# Maturing an antibody Fv against a Neopteran acyl-CoA-binding protein

## The starting design and how it sits

The target is a putative acyl-CoA-binding protein from Neoptera, a member of a family that carries acyl-CoA esters inside cells. The sequence used may be one domain of it.

Target sequence: MHVITLKEKFRWAAENVKNLKEKPNEDELLEIYALYKQAEFGDCNNPQPNFLDFIGIAKWLSWNSKKGLPSENAMEEYIKHTEAIVKKYGLKE

The binder is an antibody Fv, with one heavy and one light variable domain, each numbered sequentially along its own chain.

Starting design: VH: EVKLVESGGGLVQPGGSLKLSCATSGFTLSKASMYWVRQNSEKRLEWVAFIEKDEGRTFYADIVKGRFTISRDNAKNTLYLQMSRLKSEDTAMYYCTRTTLVMNDDGDLKTVLDDWGQGTLVTVSA VL: DIQMTQTTSSLSASLGDRVTISCRASQDIDNFLNWYQQKPDGTVKLLIFYASNLESGVPSRFSGSGSGTDYSLTISNLEQEDIATYFCQQSYSIFATFGGGTKLEIL

Modelled complex:
């Protein structure tokens, strides 16, 4: 009997967010982006982007807000947030 | 059902002023970054003004700096472009647009100009 | 500023044809390239983002490709509704700049 691993659930969640009926709002997207980056790459070590690059700063700040969060915990939070997003917006057929 | 409707265009003499409006619905204006983009008679598109979400900064293309002011009234869901000292080269169709984030196939976030109004025509002629 | 060039300003084709519209950037933009469709009535909508990603609700006969400085929009199996002007736009720099547009007419 195969037990579904955390990594398998994480990968499935990542596939589902690509197949939504409607686009999530910017805050929802930045949250799951940050959790994805923390899960895959750990703490952000990139320098802060140019202050005029407001989207780059938002992405950088969001990822940095997860500093110290272990990969497995970031995966768990990512799955939780993506499940809520799927419930709110629905999946394409 | 995002909706953007521009108004306030018209015929104006050089040196004159106009205030354009963009009525918005289907999203929270205070949480959106917005552009004014214009299209001239040669069909070229160029950005003229930008306002960040969350009461953020305003930015202007060099060719309009000091003459145009972007602003918004979040309670009325309306974006504005105050234009002054208008020149013949300011003749264009003026669009308001919303910048949004979309997720690409690799799970990264990218900026797009996802929503466009129908435009309002400004003609600057002697 | 990053300059975007669409050397073909207009293009004629027949229904069912495959057409390719080119866009060149003045520097490497690392696939930060979007495509927009402007219908004859002036309405504009996003087709492709990040060079090759299809926007939700856009027909699969539209596709994007390219890298570095050179990008293309391909429309296969051309339909009457595809009469429009197509613009590329770079999102590499902080502020958007657009190509000059390519008007597509169907014979």
């Amino acid at each position: 009997m195969h037990v579904i691993t955390l990594k398998e659930k994480f990968r499935w969640a990542a596939e589902n967010v690509k197949n939504l009926k409607e686009k999530p709002n910017e805050d929802e997207l930045l949250e799951i982006y940050a959790l994805y980056k923390q899960a895959e790459f750990g703490d952000c070590n990139n320098p802060q982007p140019n202050f005029l690059d407001f989207i780059g700063i938002a992405k950088w700040l969001s990822w940095n807000s997860k500093k110290g969060l272990p990969s497995e915990n970031a995966m768990e939070e990512y799955i939780k947030h993506t499940e809520a997003i799927v419930k709110k917006y629905g999946l394409k057929e | 059902e995002v909706k953007l409707v521009e108004s306030g265009g018209g015929l104006v003499q050089p040196g004159g002023s106009l205030k354009l409006s963009c009525a918005t619905s289907g999203f929270t204006l205070s949480k959106a970054s917005m552009y004014w983009v214009r299209q001239n008679s040669e069909k070229r598109l160029e950005w003229v003004a930008f306002i960040e979400k969350d009461e953020g900064r305003t930015f202007y293309a060099d060719i309009v700096k000091g003459r145009f002011t972007i602003s918004r009234d979040n309670a009325k869901n309306t974006l504005y472009l105050q234009m002054s000292r208008l020149k013949s080269e300011d003749t264009a169709m003026y669009y308001c647009t919303r910048t949004t984030l979309v997720m690409n196939d690799d799970g990264d976030l990218k900026t797009v100009l996802d929503d466009w109004g129908q435009g309002t025509l400004v003609t600057v002629s002697a | 500023d990053i300059q975007m060039t669409q050397t073909t300003s207009s293009l004629s084709a027949s229904l069912g044809d495959r057409v390719t519209i080119s866009c060149r950037a003045s520097q490497d933009i690392d696939n930060f390239l979007n495509w927009y469709q402007q219908k004859p009535d002036g309405t504009v909508k996003l087709l492709i983002f990040y060079a090759s990603n299809l926007e939700s609700g856009v027909p699969s006969r539209f596709s994007g490709s390219g890298s570095g400085t050179d990008y293309s929009l391909t429309i296969s199996n051309l339909e009457q509704e595809d009469i429009a002007t197509y613009f590329c736009q770079q999102s590499y720099s902080i502020f958007a700049t657009f190509g000059g547009g390519t008007k597509l007419e169907i014979l």

Every structure here is modelled, and "stronger" or "weaker" reflects computed interface scores, not affinities measured at the bench.

The heavy chain does most of the work. Its CDR-H3 lies against the target's helices, where Leu109 packs between target Leu29, Leu30, Tyr33 and Lys59, and Asp108 and Asp114 form salt bridges with target Lys59 and Lys23. CDR-H2 covers the target's Phe51 to Phe54 stretch with Phe50, Glu52, Arg57 and Phe59. The light chain adds Glu55, paired with target Lys23, and Ile94, resting on target Leu52 and Asp53.

## Round 1: heavy p.Asp106Pro

Heavy Asp106, in CDR-H3, only grazes target Tyr36 in the starting design, which is the first incumbent. The replacement puts proline there. It is predicted to strengthen binding, and the new design becomes the incumbent. Pro106 now packs against target Ala14, Lys18 and Tyr36, and heavy Met103 gains target Val17. A likely reason is that a nonpolar side chain suits this helical surface better than a charged one that makes little contact.

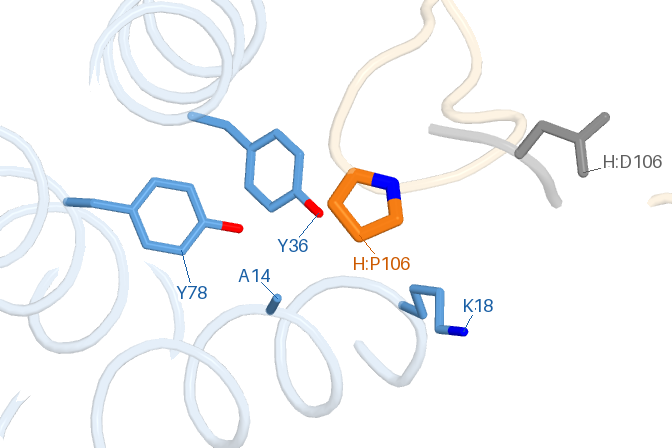
Heavy p.Asp106Pro beside target Ala14, Lys18, Tyr36 and Tyr78, with the old side chain in gray, the new one in orange and the target's residues in blue. In every panel, a dashed line is a polar contact in that particular model; only those that persist from model to model count as bonds in the text.

## Round 2: heavy p.Leu109Val/p.Thr111Arg

Two CDR-H3 positions change together. In the incumbent, heavy Leu109 packs on target Leu29, Leu30 and Tyr33 while its backbone hydrogen-bonds to Lys59; heavy Thr111 packs on target Ile55. With valine and arginine in their places, the design is predicted to weaken binding by a large margin, and the incumbent stands. Val109 keeps only a packing contact with Lys59, and Arg111 merely brushes Phe54 and Ile55. The smaller valine probably fills the Leu29/Leu30/Tyr33 site poorly, but the pair cannot be separated.

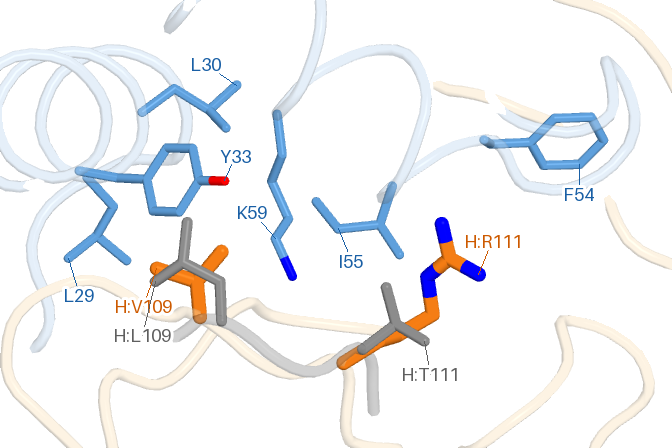
Heavy p.Leu109Val/p.Thr111Arg near target Leu29, Leu30, Tyr33, Phe54, Ile55 and Lys59.

## Round 3: heavy p.Asp108Glu/p.Leu109Val

Valine returns at heavy 109, this time with glutamate replacing Asp108, the CDR-H3 partner of target Lys59. Leu109 still has the contacts described in the previous round. Again the prediction is a large loss of binding strength, so nothing is carried forward. Glu108 preserves the salt bridge and Val109 the backbone hydrogen bond, yet the side chain at 109 no longer reaches Leu29 or Leu30. Lost nonpolar packing is the likelier cause, though the longer acid may contribute.

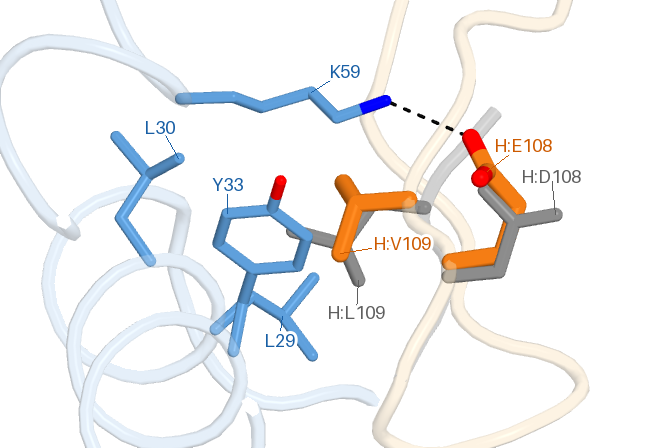
Heavy p.Asp108Glu/p.Leu109Val near target Leu29, Leu30, Tyr33 and Lys59.

## Round 4: heavy p.Thr100Ser

Heavy Thr100 lies in CDR-H3 but holds no steady contact with the target. Serine replaces it, a slightly smaller residue with the same hydroxyl group. Predicted binding is essentially unchanged, and the incumbent is kept. Ser100 makes no steady contact either. A few contacts elsewhere fade, including heavy Phe59 on target Leu52, without a visible effect on the outcome. A mild change away from the target plausibly matters little.

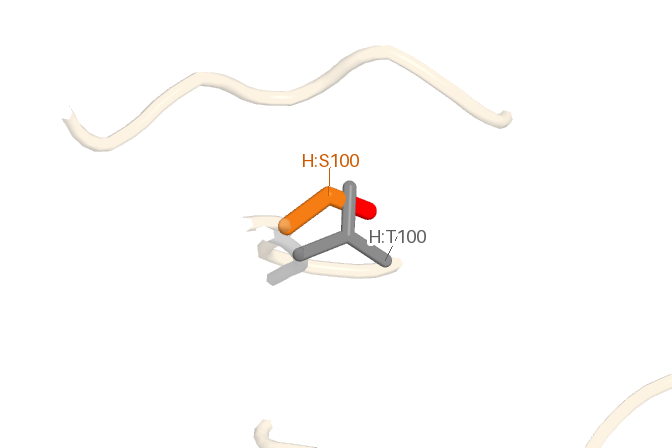
Heavy p.Thr100Ser, with no target residue close enough to be drawn.

## Round 5: heavy p.Leu101Ile with light p.Glu55Asp

This round touches both chains. Heavy Leu101, in CDR-H3, packs on target Glu26, Leu30 and Ile55; light Glu55, in CDR-L2, forms a salt bridge with target Lys23. Isoleucine and aspartate replace them. The pair is predicted to strengthen binding and becomes the incumbent. Ile101 packs on Glu26, Leu29 and Ile55, while Asp55 keeps the salt bridge. Both replacements conserve the chemistry, so the contacts do not explain the gain or show which residue brings it.

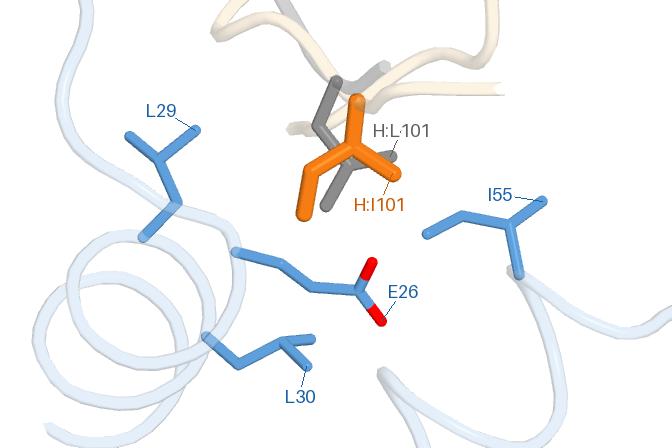
Heavy p.Leu101Ile, from the round that also carries light p.Glu55Asp, near target Glu26, Leu29, Leu30 and Ile55.

## Round 6: heavy p.Ile101Tyr/p.Pro106Met

Two residues of the incumbent's CDR-H3 are replaced: Ile101, on target Glu26, Leu29 and Ile55, by tyrosine, and Pro106, on target Ala14, Lys18 and Tyr36, by methionine. The combination is predicted to weaken binding greatly, and the incumbent remains. Tyr101 still packs on Glu26 and Ile55, with Leu30 in place of Leu29, whereas Met106 has no steady contact. The loss of Pro106's packing is a plausible reason, but tyrosine's bulk could also count.

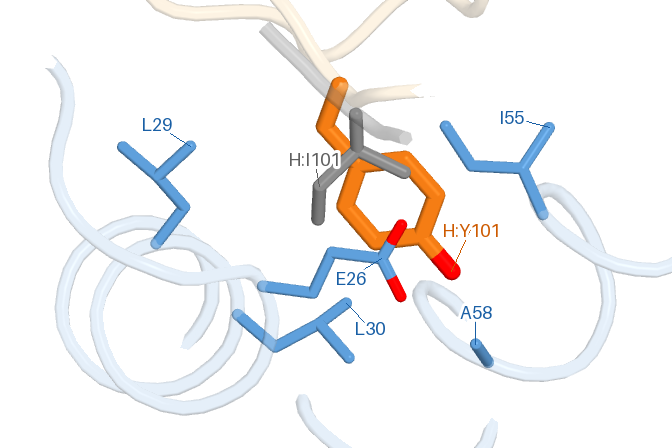
Heavy p.Ile101Tyr, from the round that also carries heavy p.Pro106Met, near target Glu26, Leu29, Leu30, Ile55 and Ala58.

## Round 7: heavy p.Phe59Tyr/p.Leu109Asp

Heavy Phe59, in CDR-H2, packs on target Leu52 and Phe54; heavy Leu109 again covers Leu29, Leu30, Tyr33 and Lys59. Here they become tyrosine and aspartate. Predicted binding falls sharply, and the incumbent is retained. The model does not settle on a reliable placement for either new residue, so there are no new contacts to interpret. A charged group facing Leu29 and Leu30 is a reasonable suspect, with the share due to Tyr59 unknown.

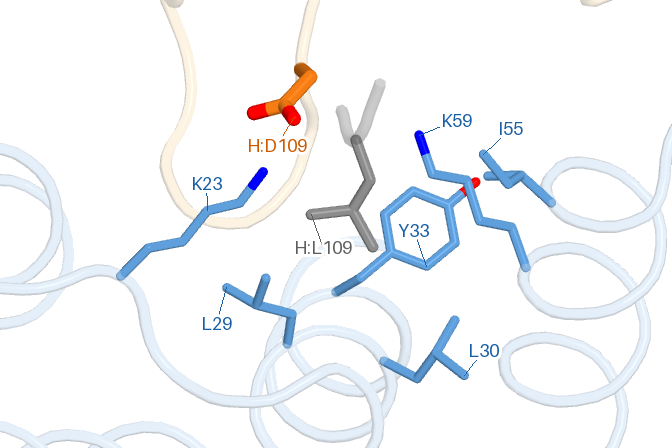
Heavy p.Leu109Asp, from the round that also carries heavy p.Phe59Tyr, near target Lys23, Leu29, Leu30, Tyr33, Ile55 and Lys59.

## Round 8: heavy p.Phe59Leu/p.Asp108Thr

Position 59 changes again, now to leucine, alongside threonine for Asp108, which holds the salt bridge with target Lys59. The double replacement is predicted to weaken binding by a wide margin and is dropped. Leu59 still packs on target Leu52 and Phe54, but Thr108 has no steady contact. Losing the charge that pairs with Lys59 is the more apparent cause, although leucine also gives up an aromatic ring.

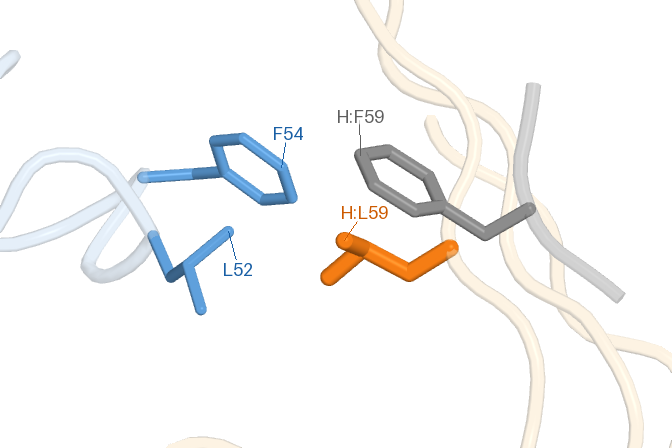
Heavy p.Phe59Leu, from the round that also carries heavy p.Asp108Thr, near target Leu52 and Phe54.

## Round 9: heavy p.Gly107Leu

Heavy Gly107, in CDR-H3, lightly touches target Tyr33, Tyr36 and Lys37. Leucine takes its place. The replacement is predicted to weaken binding, so glycine stays in the incumbent. Leu107 does pack on Tyr36 and Phe41, which shows that added contact is no guarantee of a better result. Perhaps the loop tolerates a bulky side chain poorly here.

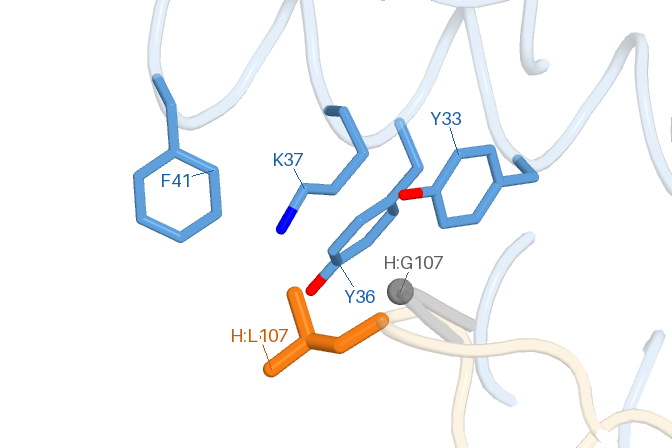
Heavy p.Gly107Leu near target Tyr33, Tyr36, Lys37 and Phe41.

## Round 10: heavy p.Met103Tyr

Heavy Met103, also in CDR-H3, packs on target Val17 and Lys18, and tyrosine replaces it. Binding is predicted to weaken greatly; the incumbent does not change. On paper Tyr103 does more, touching Val17, Lys18, Leu29 and Ile32 and hydrogen-bonding to Tyr78. The contacts therefore do not account for the drop. A rigid aromatic ring may fit less easily than flexible methionine.

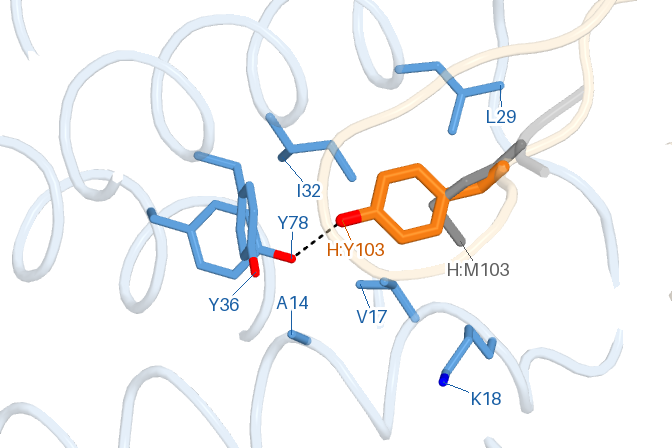
Heavy p.Met103Tyr near target Ala14, Val17, Lys18, Leu29, Ile32, Tyr36 and Tyr78.

## Round 11: heavy p.Ser33Ile

Heavy Ser33 sits in CDR-H1 and makes no steady contact with the target. Isoleucine is the replacement. It is predicted to strengthen binding, and the design carrying it is the new incumbent. Ile33 packs on target Phe54, already a neighbour of heavy Phe50, Glu52 and Phe59. The likely benefit is extra nonpolar contact with that aromatic ring.

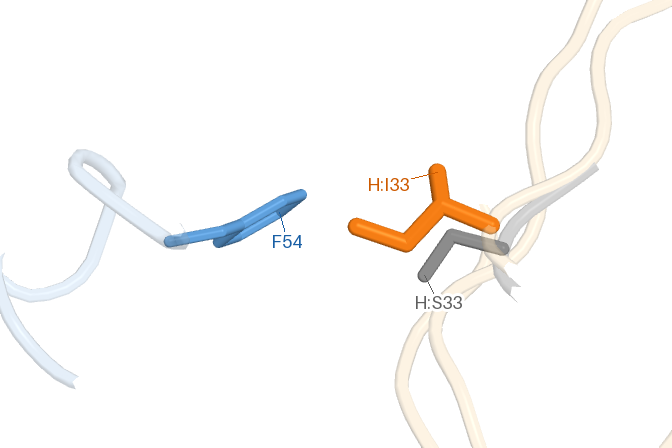
Heavy p.Ser33Ile near target Phe54.

## Round 12: heavy p.Arg57Val

In CDR-H2, heavy Arg57 packs on target Phe51, and its side chain hydrogen-bonds to that residue's backbone. Valine replaces it. The design is predicted to bind about as well as before, so the incumbent is left as it is. Val57 has no steady contact. Arg57's interactions seem to add little on balance, perhaps because holding a charged side chain in place offsets what they give.

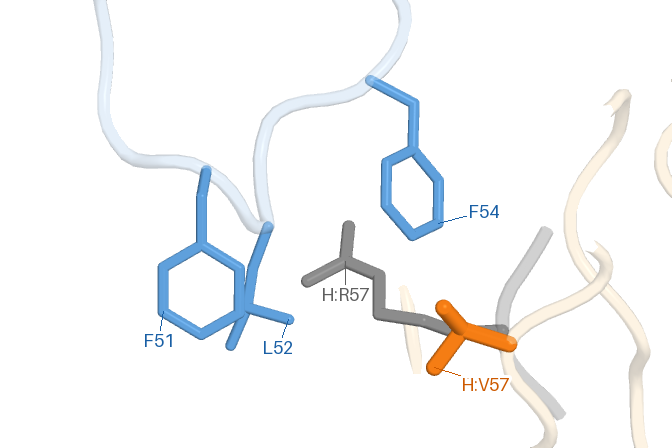
Heavy p.Arg57Val near target Phe51, Leu52 and Phe54.

## Round 13: heavy p.Leu109Ile

Heavy Leu109 is now tested alone, against isoleucine. The incumbent's leucine packs on target Leu29, Leu30, Tyr33 and Lys59, with its backbone hydrogen-bonded to Lys59. The replacement is predicted to weaken binding by a large amount, and leucine is kept. Ile109 retains the hydrogen bond, Leu30 and Lys59, gains Ile55, and loses Leu29 and Tyr33. Since the two residues are equally large and nonpolar, side-chain shape is the probable issue.

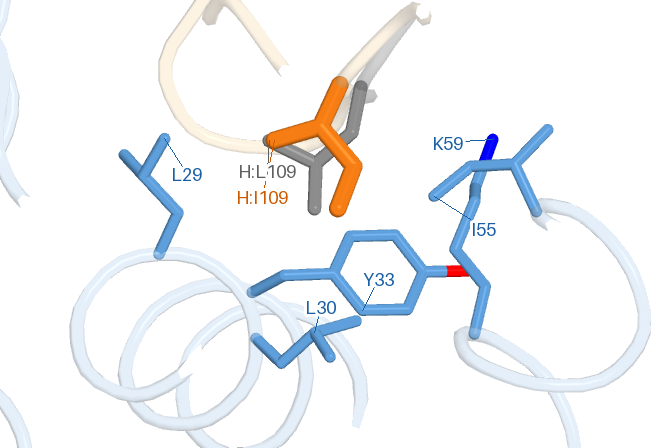
Heavy p.Leu109Ile near target Leu29, Leu30, Tyr33, Ile55 and Lys59.

## Round 14: heavy p.Asp114Glu

Heavy Asp114, in CDR-H3, forms a salt bridge with target Lys23. Glutamate keeps the charge on a longer side chain. It is predicted to weaken binding, and the incumbent holds. Glu114 still makes the salt bridge, so the listed contacts do not reveal the cause; the extra length may simply fit less well.

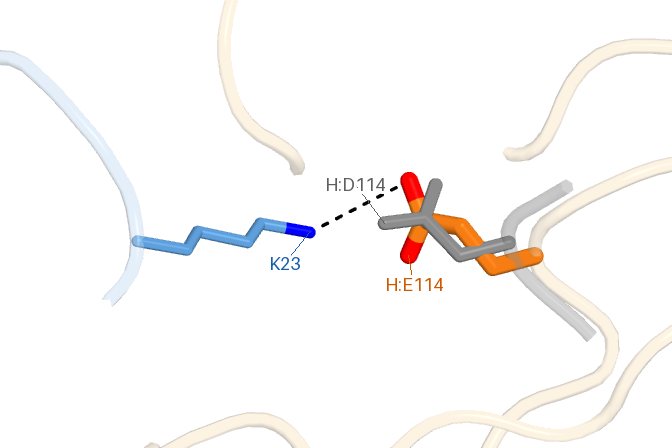
Heavy p.Asp114Glu near target Lys23.

## Round 15: heavy p.Thr100Ser/p.Asn104Val

Serine reappears at heavy 100, joined by valine for Asn104. Both positions are in CDR-H3, and neither original residue has a steady target contact. Predicted binding barely moves, and the incumbent goes on unaltered. The new residues make no steady contact either, which fits the flat result.

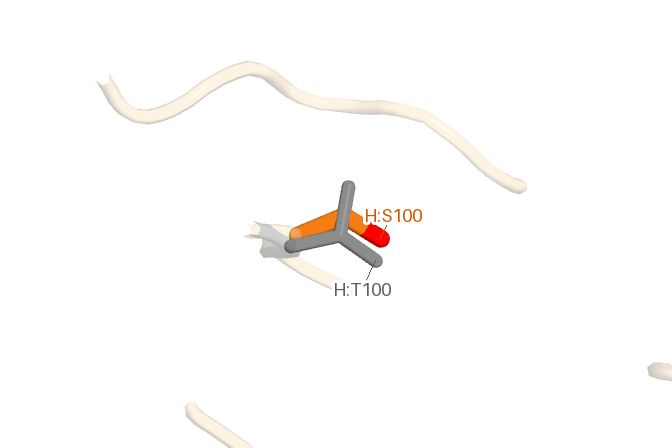
Heavy p.Thr100Ser, from the round that also carries heavy p.Asn104Val, with no target residue close enough to be drawn.

## Round 16: light p.Ile94Asn

Light Ile94, in CDR-L3, packs on target Leu52 and Phe54. Asparagine replaces it. The change is predicted to weaken binding, and isoleucine stays. Asn94 still packs on Phe54, and its side chain hydrogen-bonds to the backbone of Leu52, but the packing on Leu52 is gone. A polar side chain is probably a poorer match for these two nonpolar neighbours.

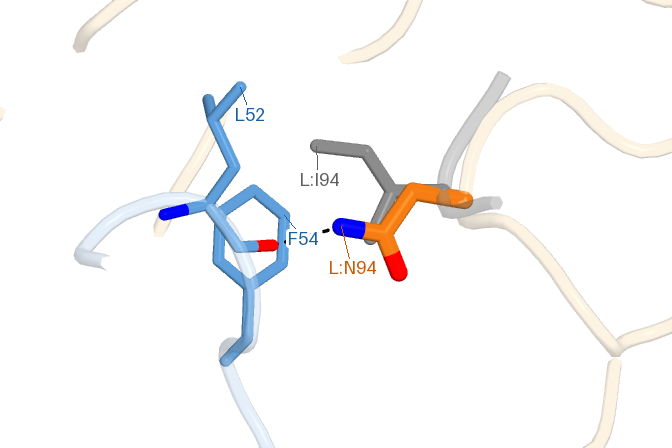
Light p.Ile94Asn near target Leu52 and Phe54.

## Round 17: heavy p.Glu52Asn/p.Asp114Glu

Glutamate returns at heavy 114, together with asparagine for Glu52, a CDR-H2 residue that packs on target Phe54. The pair is predicted to weaken binding, and the incumbent is unchanged. Asn52 still packs on Phe54 and Glu114 still bridges to Lys23, while heavy Arg57 loses its hydrogen bond to Phe51. Glu114 was unfavorable alone, so it may explain the result; the effect of Asn52 remains unresolved.

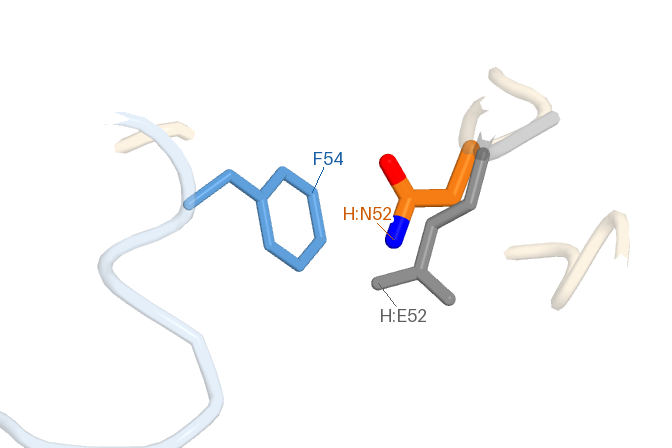
Heavy p.Glu52Asn, from the round that also carries heavy p.Asp114Glu, near target Phe54.

## The best design

The best design is the incumbent from round 11. It carries heavy p.Ser33Ile/p.Leu101Ile/p.Asp106Pro and light p.Glu55Asp, and it is predicted to bind far more strongly than the starting design.

Final design: VH: EVKLVESGGGLVQPGGSLKLSCATSGFTLSKAIMYWVRQNSEKRLEWVAFIEKDEGRTFYADIVKGRFTISRDNAKNTLYLQMSRLKSEDTAMYYCTRTTIVMNDPGDLKTVLDDWGQGTLVTVSA VL: DIQMTQTTSSLSASLGDRVTISCRASQDIDNFLNWYQQKPDGTVKLLIFYASNLDSGVPSRFSGSGSGTDYSLTISNLEQEDIATYFCQQSYSIFATFGGGTKLEIL

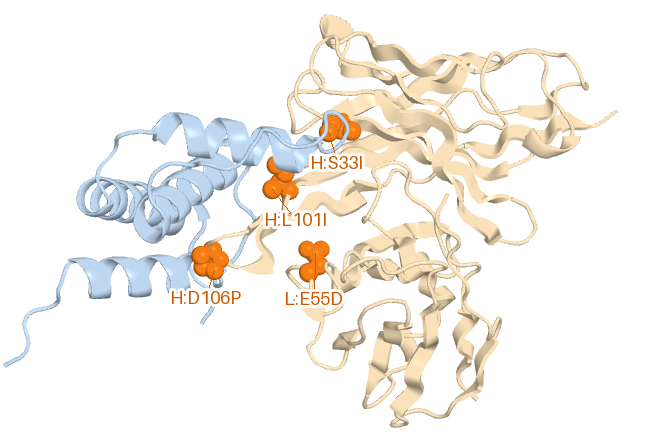
The whole final complex, with the target in pale blue, the binder in pale orange and the side chains that differ from the start as orange spheres.

## What this target wants from a binder

The predictions favor a nonpolar core framed by acidic residues. Heavy 109 is the most demanding position: leucine suits target Leu29, Leu30 and Tyr33, isoleucine alone costs a great deal, and valine and aspartate fail in combinations. Nearby, the predictions favor proline over aspartate at heavy 106, glycine over leucine at 107 and methionine over tyrosine at 103. Isoleucine at 101 is well supported only as part of a pair.

Around target Leu52 and Phe54, nonpolar side chains do best, with isoleucine at heavy 33 and light 94. Heavy Phe59 belongs to the same patch, but its replacements were never tested alone.

Target Lys23 and Lys59 call for acidic partners. Aspartate is preferred to glutamate at heavy 114, and it is the prudent choice at heavy 108, where the alternatives came only in pairs. Light 55 keeps its salt bridge with either acid.

Heavy 100 and 57 appear tolerant. What to avoid is bulk added to CDR-H3 merely to gain contacts, polar groups against the nonpolar patches, and the assumption that a preserved salt bridge means preserved binding.